The target is a bacterial CarD-like/TRCF RNAP-interacting domain-containing protein.

Target sequence: MSAEKFYDFIVGQKAVYPCHGVGTIENIEECSIGGAQQDFYVLKIHSTGAKVMVPTRAAKTVGLRSVISLPDVEKVFQILQSPSKKSTATWNRRFRALNDKLNTGDLVEIAEVLRDLSSLSSDKELSFGEKKMLERARNMLVSEISVARGEEKSVIEHELNHILFAI

Starting minibinder: PKFNFEDAENLEEAVEELFEGKSPEEAVKVYKEVVEDFLETKNKTYAMAALLAFNVAMKKAEKDPKLKKKVLKLYFEIDDEYEILKNQ

A model of the two together, with the target as the first chain:
Amino acid sequence: MSAEKFYDFIVGQKAVYPCHGVGTIENIEECSIGGAQQDFYVLKIHSTGAKVMVPTRAAKTVGLRSVISLPDVEKVFQILQSPSKKSTATWNRRFRALNDKLNTGDLVEIAEVLRDLSSLSSDKELSFGEKKMLERARNMLVSEISVARGEEKSVIEHELNHILFAI
Amino acid sequence: PKFNFEDAENLEEAVEELFEGKSPEEAVKVYKEVVEDFLETKNKTYAMAALLAFNVAMKKAEKDPKLKKKVLKLYFEIDDEYEILKNQ
Repeated sequence: MSAEKFYDFIVGQKAVYPCHGVGTIENIEECSIGGAQQDFYVLKIHSTGAKVMVPTRAAKTVGLRSVISLPDVEKVFQILQSPSKKSTATWNRRFRALNDKLNTGDLVEIAEVLRDLSSLSSDKELSFGEKKMLERARNMLVSEISVARGEEKSVIEHELNHILFAI
Repeated sequence: PKFNFEDAENLEEAVEELFEGKSPEEAVKVYKEVVEDFLETKNKTYAMAALLAFNVAMKKAEKDPKLKKKVLKLYFEIDDEYEILKNQ
């Protein structure tokens, strides 16, 4: 009997890919070089329609993951409602720390960025870079939570605005 | 490393810029350089950069089976490094 193939994700499954967001696994392609075989997920990115190949062996290492669970969505909303973290760091250190959190792709970390920047925006005008980070954090949360709950992005955006700005 | 991906604000854009205006043959060479940087650094940022570069190079080489095979061969040289990083 040949060796069994084991895949962490299946065709038709929605998954989240860092840098690209939510996609659907459309296929698993086999590629061979000199008798060696490697399998690739073919992921269709929802926002762009682009197809990306992710080697099945590399997927977890590069952060390919399932869409957030509903219990973990509740944790994200709890973070958004918690007190913002004040920082005495310089602007450059604070900006880099926030950017590092966004680059994790972890919705809990991203929720902290959104919470903290939203709180800051009530005290002063955000810089251009801070505005970009705020919008990036918002889009990442809205896109994935919309998929997790099966709700339209506008519903999720409304809930976020209510929590962050009481509107 | 030849490229500084650690300071990139948007890693995908940083990698894609390396391939702007490149022929399919030049794209394979760019991918090879990114692979070499990943082998030197062995961290997750460069692992992700190498996967992004793989996809750009494969797209650029899509109509040339010899170049596609060369891109795949380069990936096969580093695939075990992804497994090692998974445990960190």

Every structure and binding outcome below came from computation, and none was measured in an experiment.

## Mutant 1: L51I

Leu51, in the binder's third helix, lay against the target's Tyr17, Pro55 and Val62. After L51I, the binder was predicted to bind much as before, so the starting sequence remained the working design.

Ile51 kept only Pro55, while binder Asp79 picked up packing against target Arg57. Isoleucine branches closer to the backbone than leucine, which may explain its reduced reach.

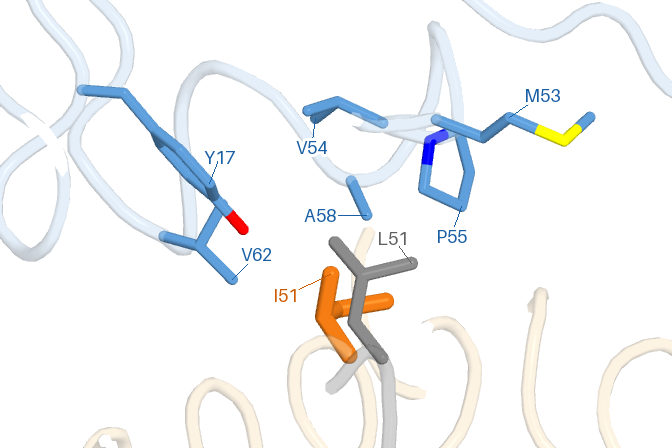
L51I, with the old side chain in gray, the new one in orange, and target residues including Tyr17, Pro55 and Val62 in blue. Each close-up shows one of several predicted models, with close polar atoms joined by dashes; the text follows the consensus of the predictions, so the two can differ.

## Mutant 2: K69L

Lys69, in the binder's fourth helix, rested on target Ile33. With K69L, the predicted interface was about as good as the working design's, and the swap was set aside.

Leu69 touched the same isoleucine. Elsewhere, binder Met48 gained target Pro18 and binder Phe76 lost target Gln37. Lysine's hydrocarbon stem probably already supplied what leucine could offer here.

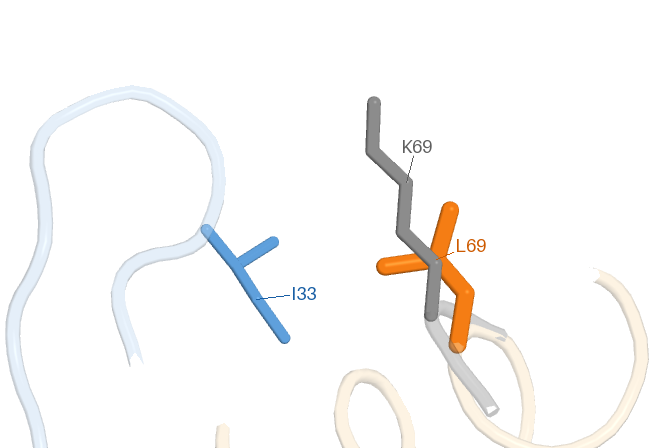
K69L beside target Ile33.

## Mutant 3: F54Q

Phe54, in the binder's third helix, packed against Phe40 on a target strand. Predicted affinity fell sharply with F54Q, and the swap was dropped.

The mutant could not be placed on the target with confidence, so there were no reliable contacts to inspect. Trading a flat, nonpolar ring for a flexible amide plausibly removed an anchor.

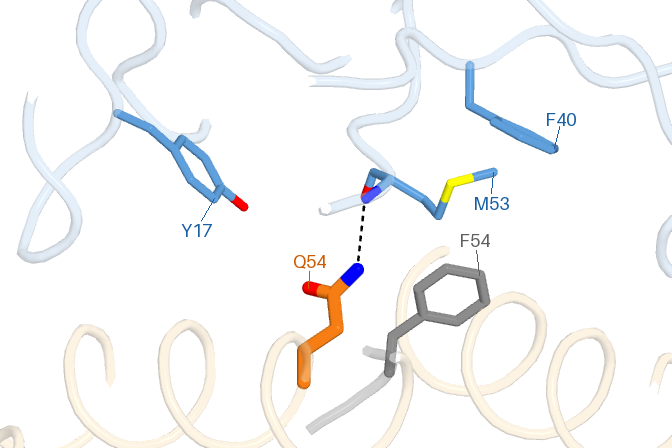
F54Q with target Tyr17, Phe40 and Met53.

## Mutant 4: M58L

Met58, also in the binder's third helix, only grazed target Met53. For the binder carrying M58L, modelled association was on par with the working design, which stayed unchanged.

Leu58 did settle against Met53. One medium-sized hydrophobic side chain had replaced another, and the closer contact apparently added little.

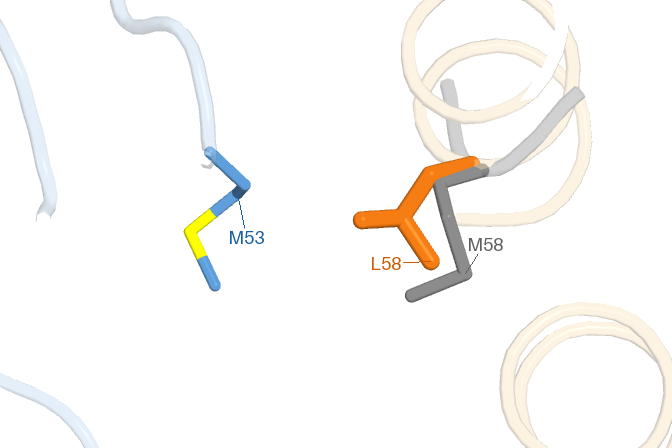
M58L next to target Met53.

## Mutant 5: F76E

Phe76, in the binder's fourth helix, spread across target Ile33, Ala36, Gln37 and Gln38. The computed verdict on F76E was that binding held steady, and the working design kept its phenylalanine.

Glu76 gave up that packing and hydrogen-bonded to Gln38. Binder Leu72, Tyr75 and Asp79 also lost packing, against target Cys31, Phe40 and Gln38 respectively. The new bond may have compensated in part, but a long list of contacts evidently did not make this ring essential.

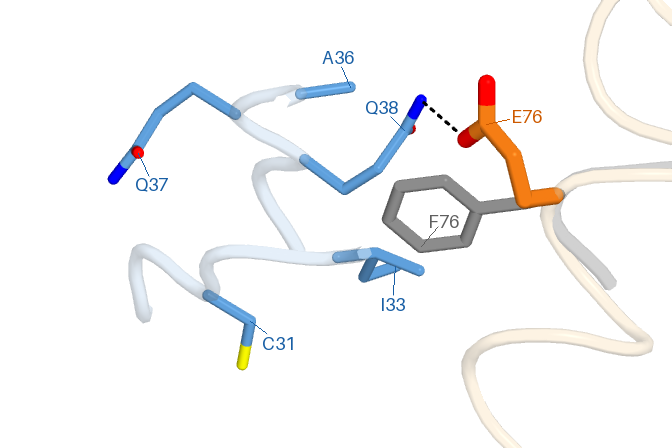
F76E with target Ile33, Ala36, Gln37 and Gln38.

## Mutant 6: E9F

Glu9, in the loop before the binder's first helix, barely reached target Phe95, Asn99, Asn103 and Arg136. After E9F, the binder was predicted to bind more tightly, and this mutant became the working design.

Phe9 packed against target Phe95, Lys132 and Met133, and its backbone hydrogen-bonded to Asn99. Binder Leu51 lost touch with target Tyr17. The gain probably came from putting a ring on an underused surface, where aromatic, methionine and lysine side chains offered nonpolar area that glutamate was poorly suited to cover.

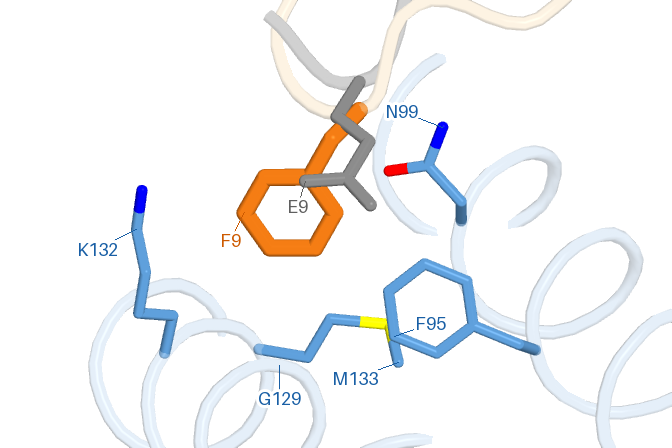
E9F with target Phe95, Asn99, Lys132 and Met133.

## Mutant 7: D79Q

Asp79, in the binder's fourth helix, formed a salt bridge with target Arg57 and both packed against and hydrogen-bonded to Gln38. The modelled interface with D79Q was about equal to that of the working design, so Asp79 stayed.

Gln79 hydrogen-bonded to both partners, and binder Leu51 regained target Tyr17. A neutral amide seemed able to stand in for the charge by serving the same polar neighbors.

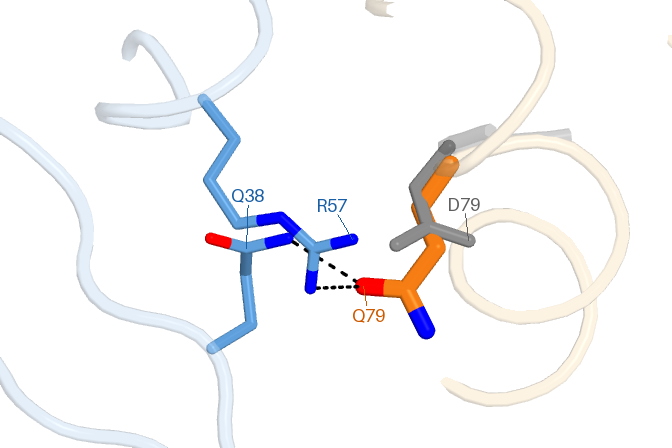
D79Q with target Gln38 and Arg57.

## Mutant 8: E83F

Glu83, further along the binder's fourth helix, sat at the fringe of target Arg57 and Thr61. Predicted affinity was weakened by E83F, and the swap was discarded.

Phe83 was just as marginal to those residues, and binder Leu51 again picked up target Tyr17. The contacts do not explain the decline. Possibly a large hydrophobic ring, with little to pack against, was a poor match for this polar edge.

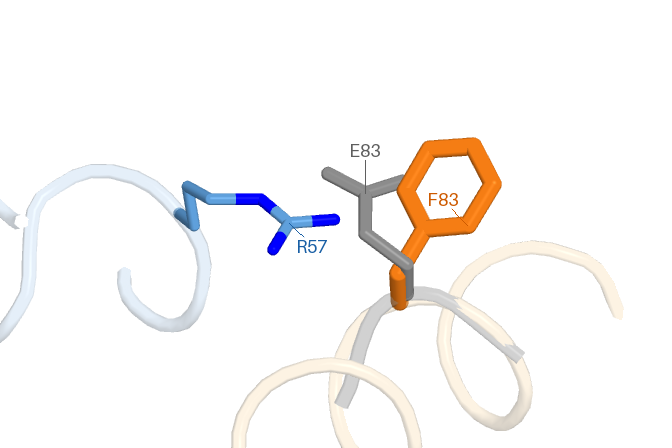
E83F near target Arg57.

## Mutant 9: N55E

Asn55, in the binder's third helix, packed against target Val52 and Met53 and hydrogen-bonded to the Met53 backbone. With N55E, association was expected to match the working design's, and the swap was not kept.

Glu55 retained Val52 but left Met53, instead packing against and hydrogen-bonding to target Tyr17 and His20. Binder Asp79 gained packing on target Arg57. The longer side chain seems to have traded one set of polar partners for another of similar worth.

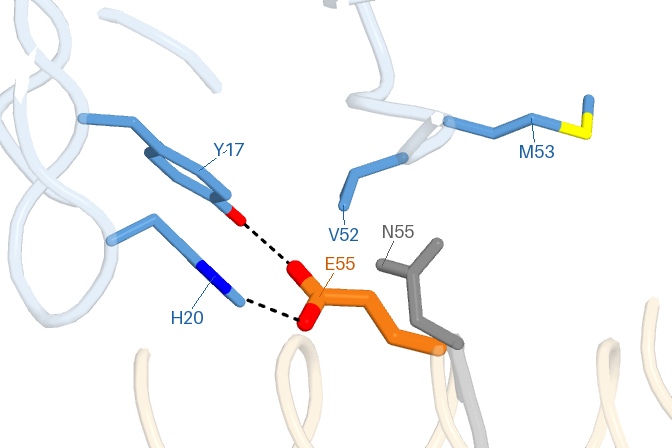
N55E with target Tyr17, His20, Val52 and Met53.

## Mutant 10: M48Q

Met48, in the binder's third helix, lay across target Tyr17, Pro18, Cys19 and Val62. Predicted binding improved with M48Q, which joined E9F in the working design.

Gln48 kept only Val62 as a packing partner, but also hydrogen-bonded to its backbone. Binder Leu51 gained target Val54, binder Phe54 gained target Met53, and the backbone of binder Lys86 bonded to target Thr61. Glutamine has roughly methionine's reach with a polar tip, which may have satisfied an available backbone group and helped the binder seat more snugly.

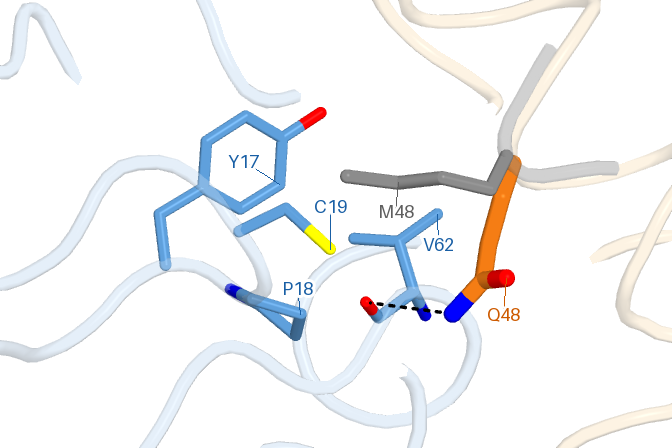
M48Q with target Tyr17, Pro18, Cys19 and Val62.

## Mutant 11: F54Y

Binder Phe54 now touched both Phe40 and Met53 on the target. After F54Y, the binder was expected to bind far more loosely, and the working design stayed as it was.

The binder shifted on the target. Tyr54 left Phe40, packed against Pro55 and hydrogen-bonded to the Met53 backbone. Binder Glu12 lost target His20, and binder Gln48 lost its packing on Val62. New links from binder Glu13 to target Lys132 and from binder Asn55 to target Tyr17 did not make up the difference. With glutamine also faring badly, the site appeared to resist polar groups, even a hydroxyl added to the same ring.

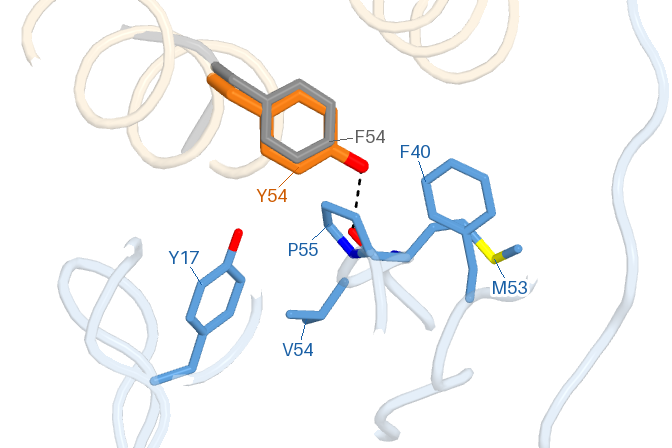
F54Y with target Phe40, Met53 and Pro55, the old binder laid onto the new pose.

## Mutant 12: L51M

In the working design, binder Leu51 contacted target Tyr17, Val54, Pro55 and Val62. The modelled interface with L51M was about level with the working design's, and leucine was retained.

Met51 held on to Pro55 and Val62, while binder Gln48 and Phe54 lost packing on target Val62 and Met53 respectively. Together with the isoleucine result, this suggested that the position accepted several hydrophobic shapes of similar size.

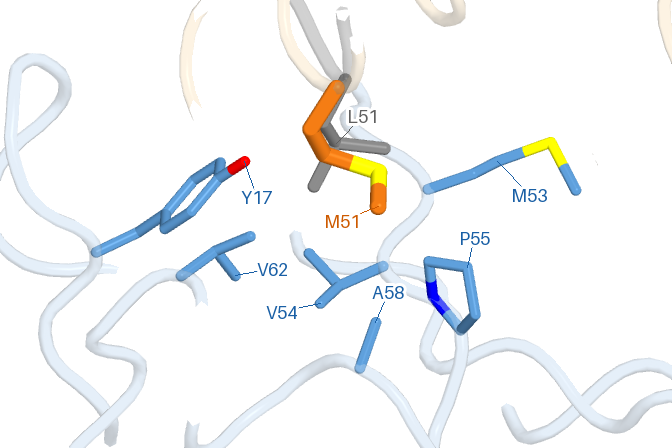
L51M with target Tyr17, Val54, Pro55 and Val62.

## Mutant 13: A8V

Ala8, beside Phe9 in the binder's loop, only brushed target Arg96 and Asn99. Predicted affinity was essentially unaltered by A8V, and the swap was not carried forward.

Val8 was left skimming Asn99. The extra bulk presumably sat too far from the target to matter.

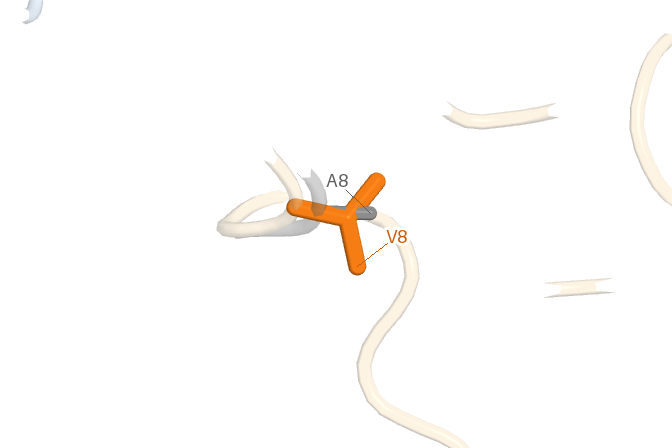
A8V, with no target residue close enough to be drawn.

## Mutant 14: E12K

Glu12, in the binder's first helix, packed against target His20 and hydrogen-bonded to it. For the binder carrying E12K, computed association was favored over the working design, and the swap was adopted alongside E9F and M48Q.

Lys12 kept the packing but lost the hydrogen bond, so the contacts alone do not account for the gain. Reversing the charge may have eased repulsion in an acidic stretch of the binder, though that is speculation.

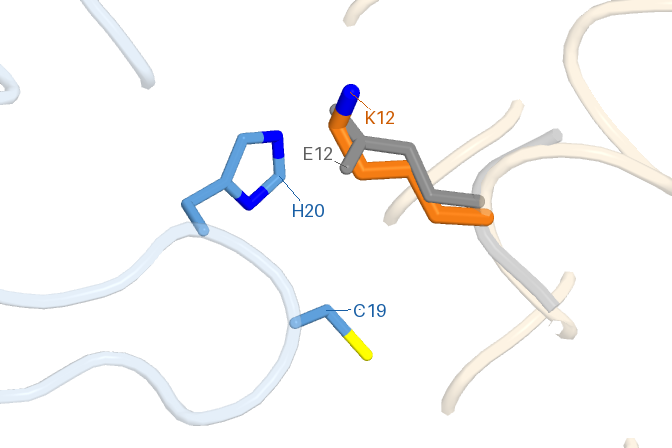
E12K with target Cys19 and His20.

## Mutant 15: F54A

Binder Phe54 still lay against target Phe40 and Met53 when it was swapped for alanine. The predicted verdict on F54A was much worse binding, and phenylalanine stayed.

No trustworthy binding arrangement emerged. Alanine adds no polar group, so being nonpolar was apparently not enough. Taken together, the glutamine, tyrosine and alanine mutants pointed to a need for both bulk and a wholly nonpolar side chain.

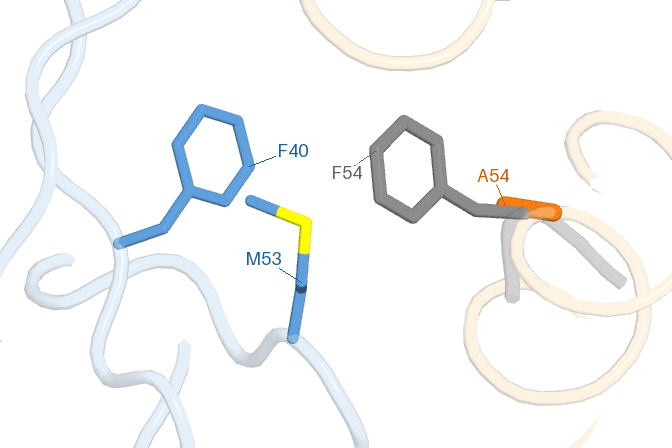
F54A with target Phe40 and Met53.

## Mutant 16: E83Q

Binder Glu83 made only glancing contact with target Arg57. After E83Q, the binder was predicted to bind about as well as before, and the working design was left alone.

Gln83 packed against Arg57. Since removing the charge made little difference, the earlier setback with phenylalanine more likely reflected its bulk or hydrophobicity than the loss of the acid.

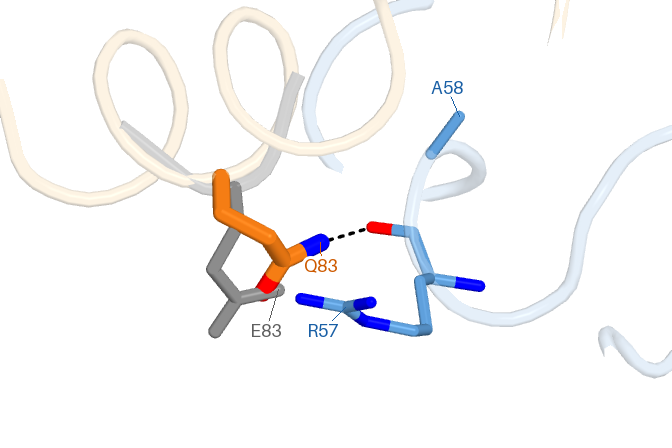
E83Q with target Arg57 and Ala58.

## What the target wants

The best design carried E9F, M48Q and E12K. It was predicted to bind far better than the starting binder, with a confidently modelled interface.

Final sequence: PKFNFEDAFNLKEAVEELFEGKSPEEAVKVYKEVVEDFLETKNKTYAQAALLAFNVAMKKAEKDPKLKKKVLKLYFEIDDEYEILKNQ

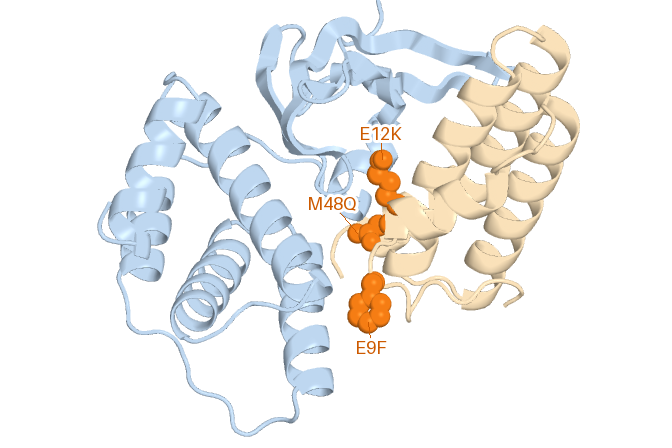
The whole final complex, with the target in pale blue, the binder in pale orange, and the side chains that differ from the start as orange spheres.

Above all, the predictions favored phenylalanine at binder position 54, against target Phe40 and Met53. They also favored a ring at position 9, which in the final model packed against target Phe95, Arg96 and Asn99 while its backbone bonded to Asn99 and Asn103. Glutamine beat methionine at position 48, beside target Val62, although its hydrogen bond was absent from the final model. Lysine beat glutamate at position 12, beside target His20, for unclear reasons.

Around these, the predictions allowed more freedom: a medium hydrophobic side chain at binder position 51 near target Pro55, and hydrogen-bonding residues at 55 and 79, with or without charge. The binder's fourth helix covered a broad surface, including Leu72 and Tyr75 against target Phe40 and Tyr82 against Ala58, Thr61 and Val62. Those residues were never varied, nor were Asp7 and Asp80, which formed salt bridges with target Arg96 and Arg57, so their importance remained untested.

The predictions argued against shrinking Phe54 or giving it a polar group, and against a bulky hydrophobic ring at the polar edge around position 83. A new ring was favored where the target offered a nonpolar surface to receive it.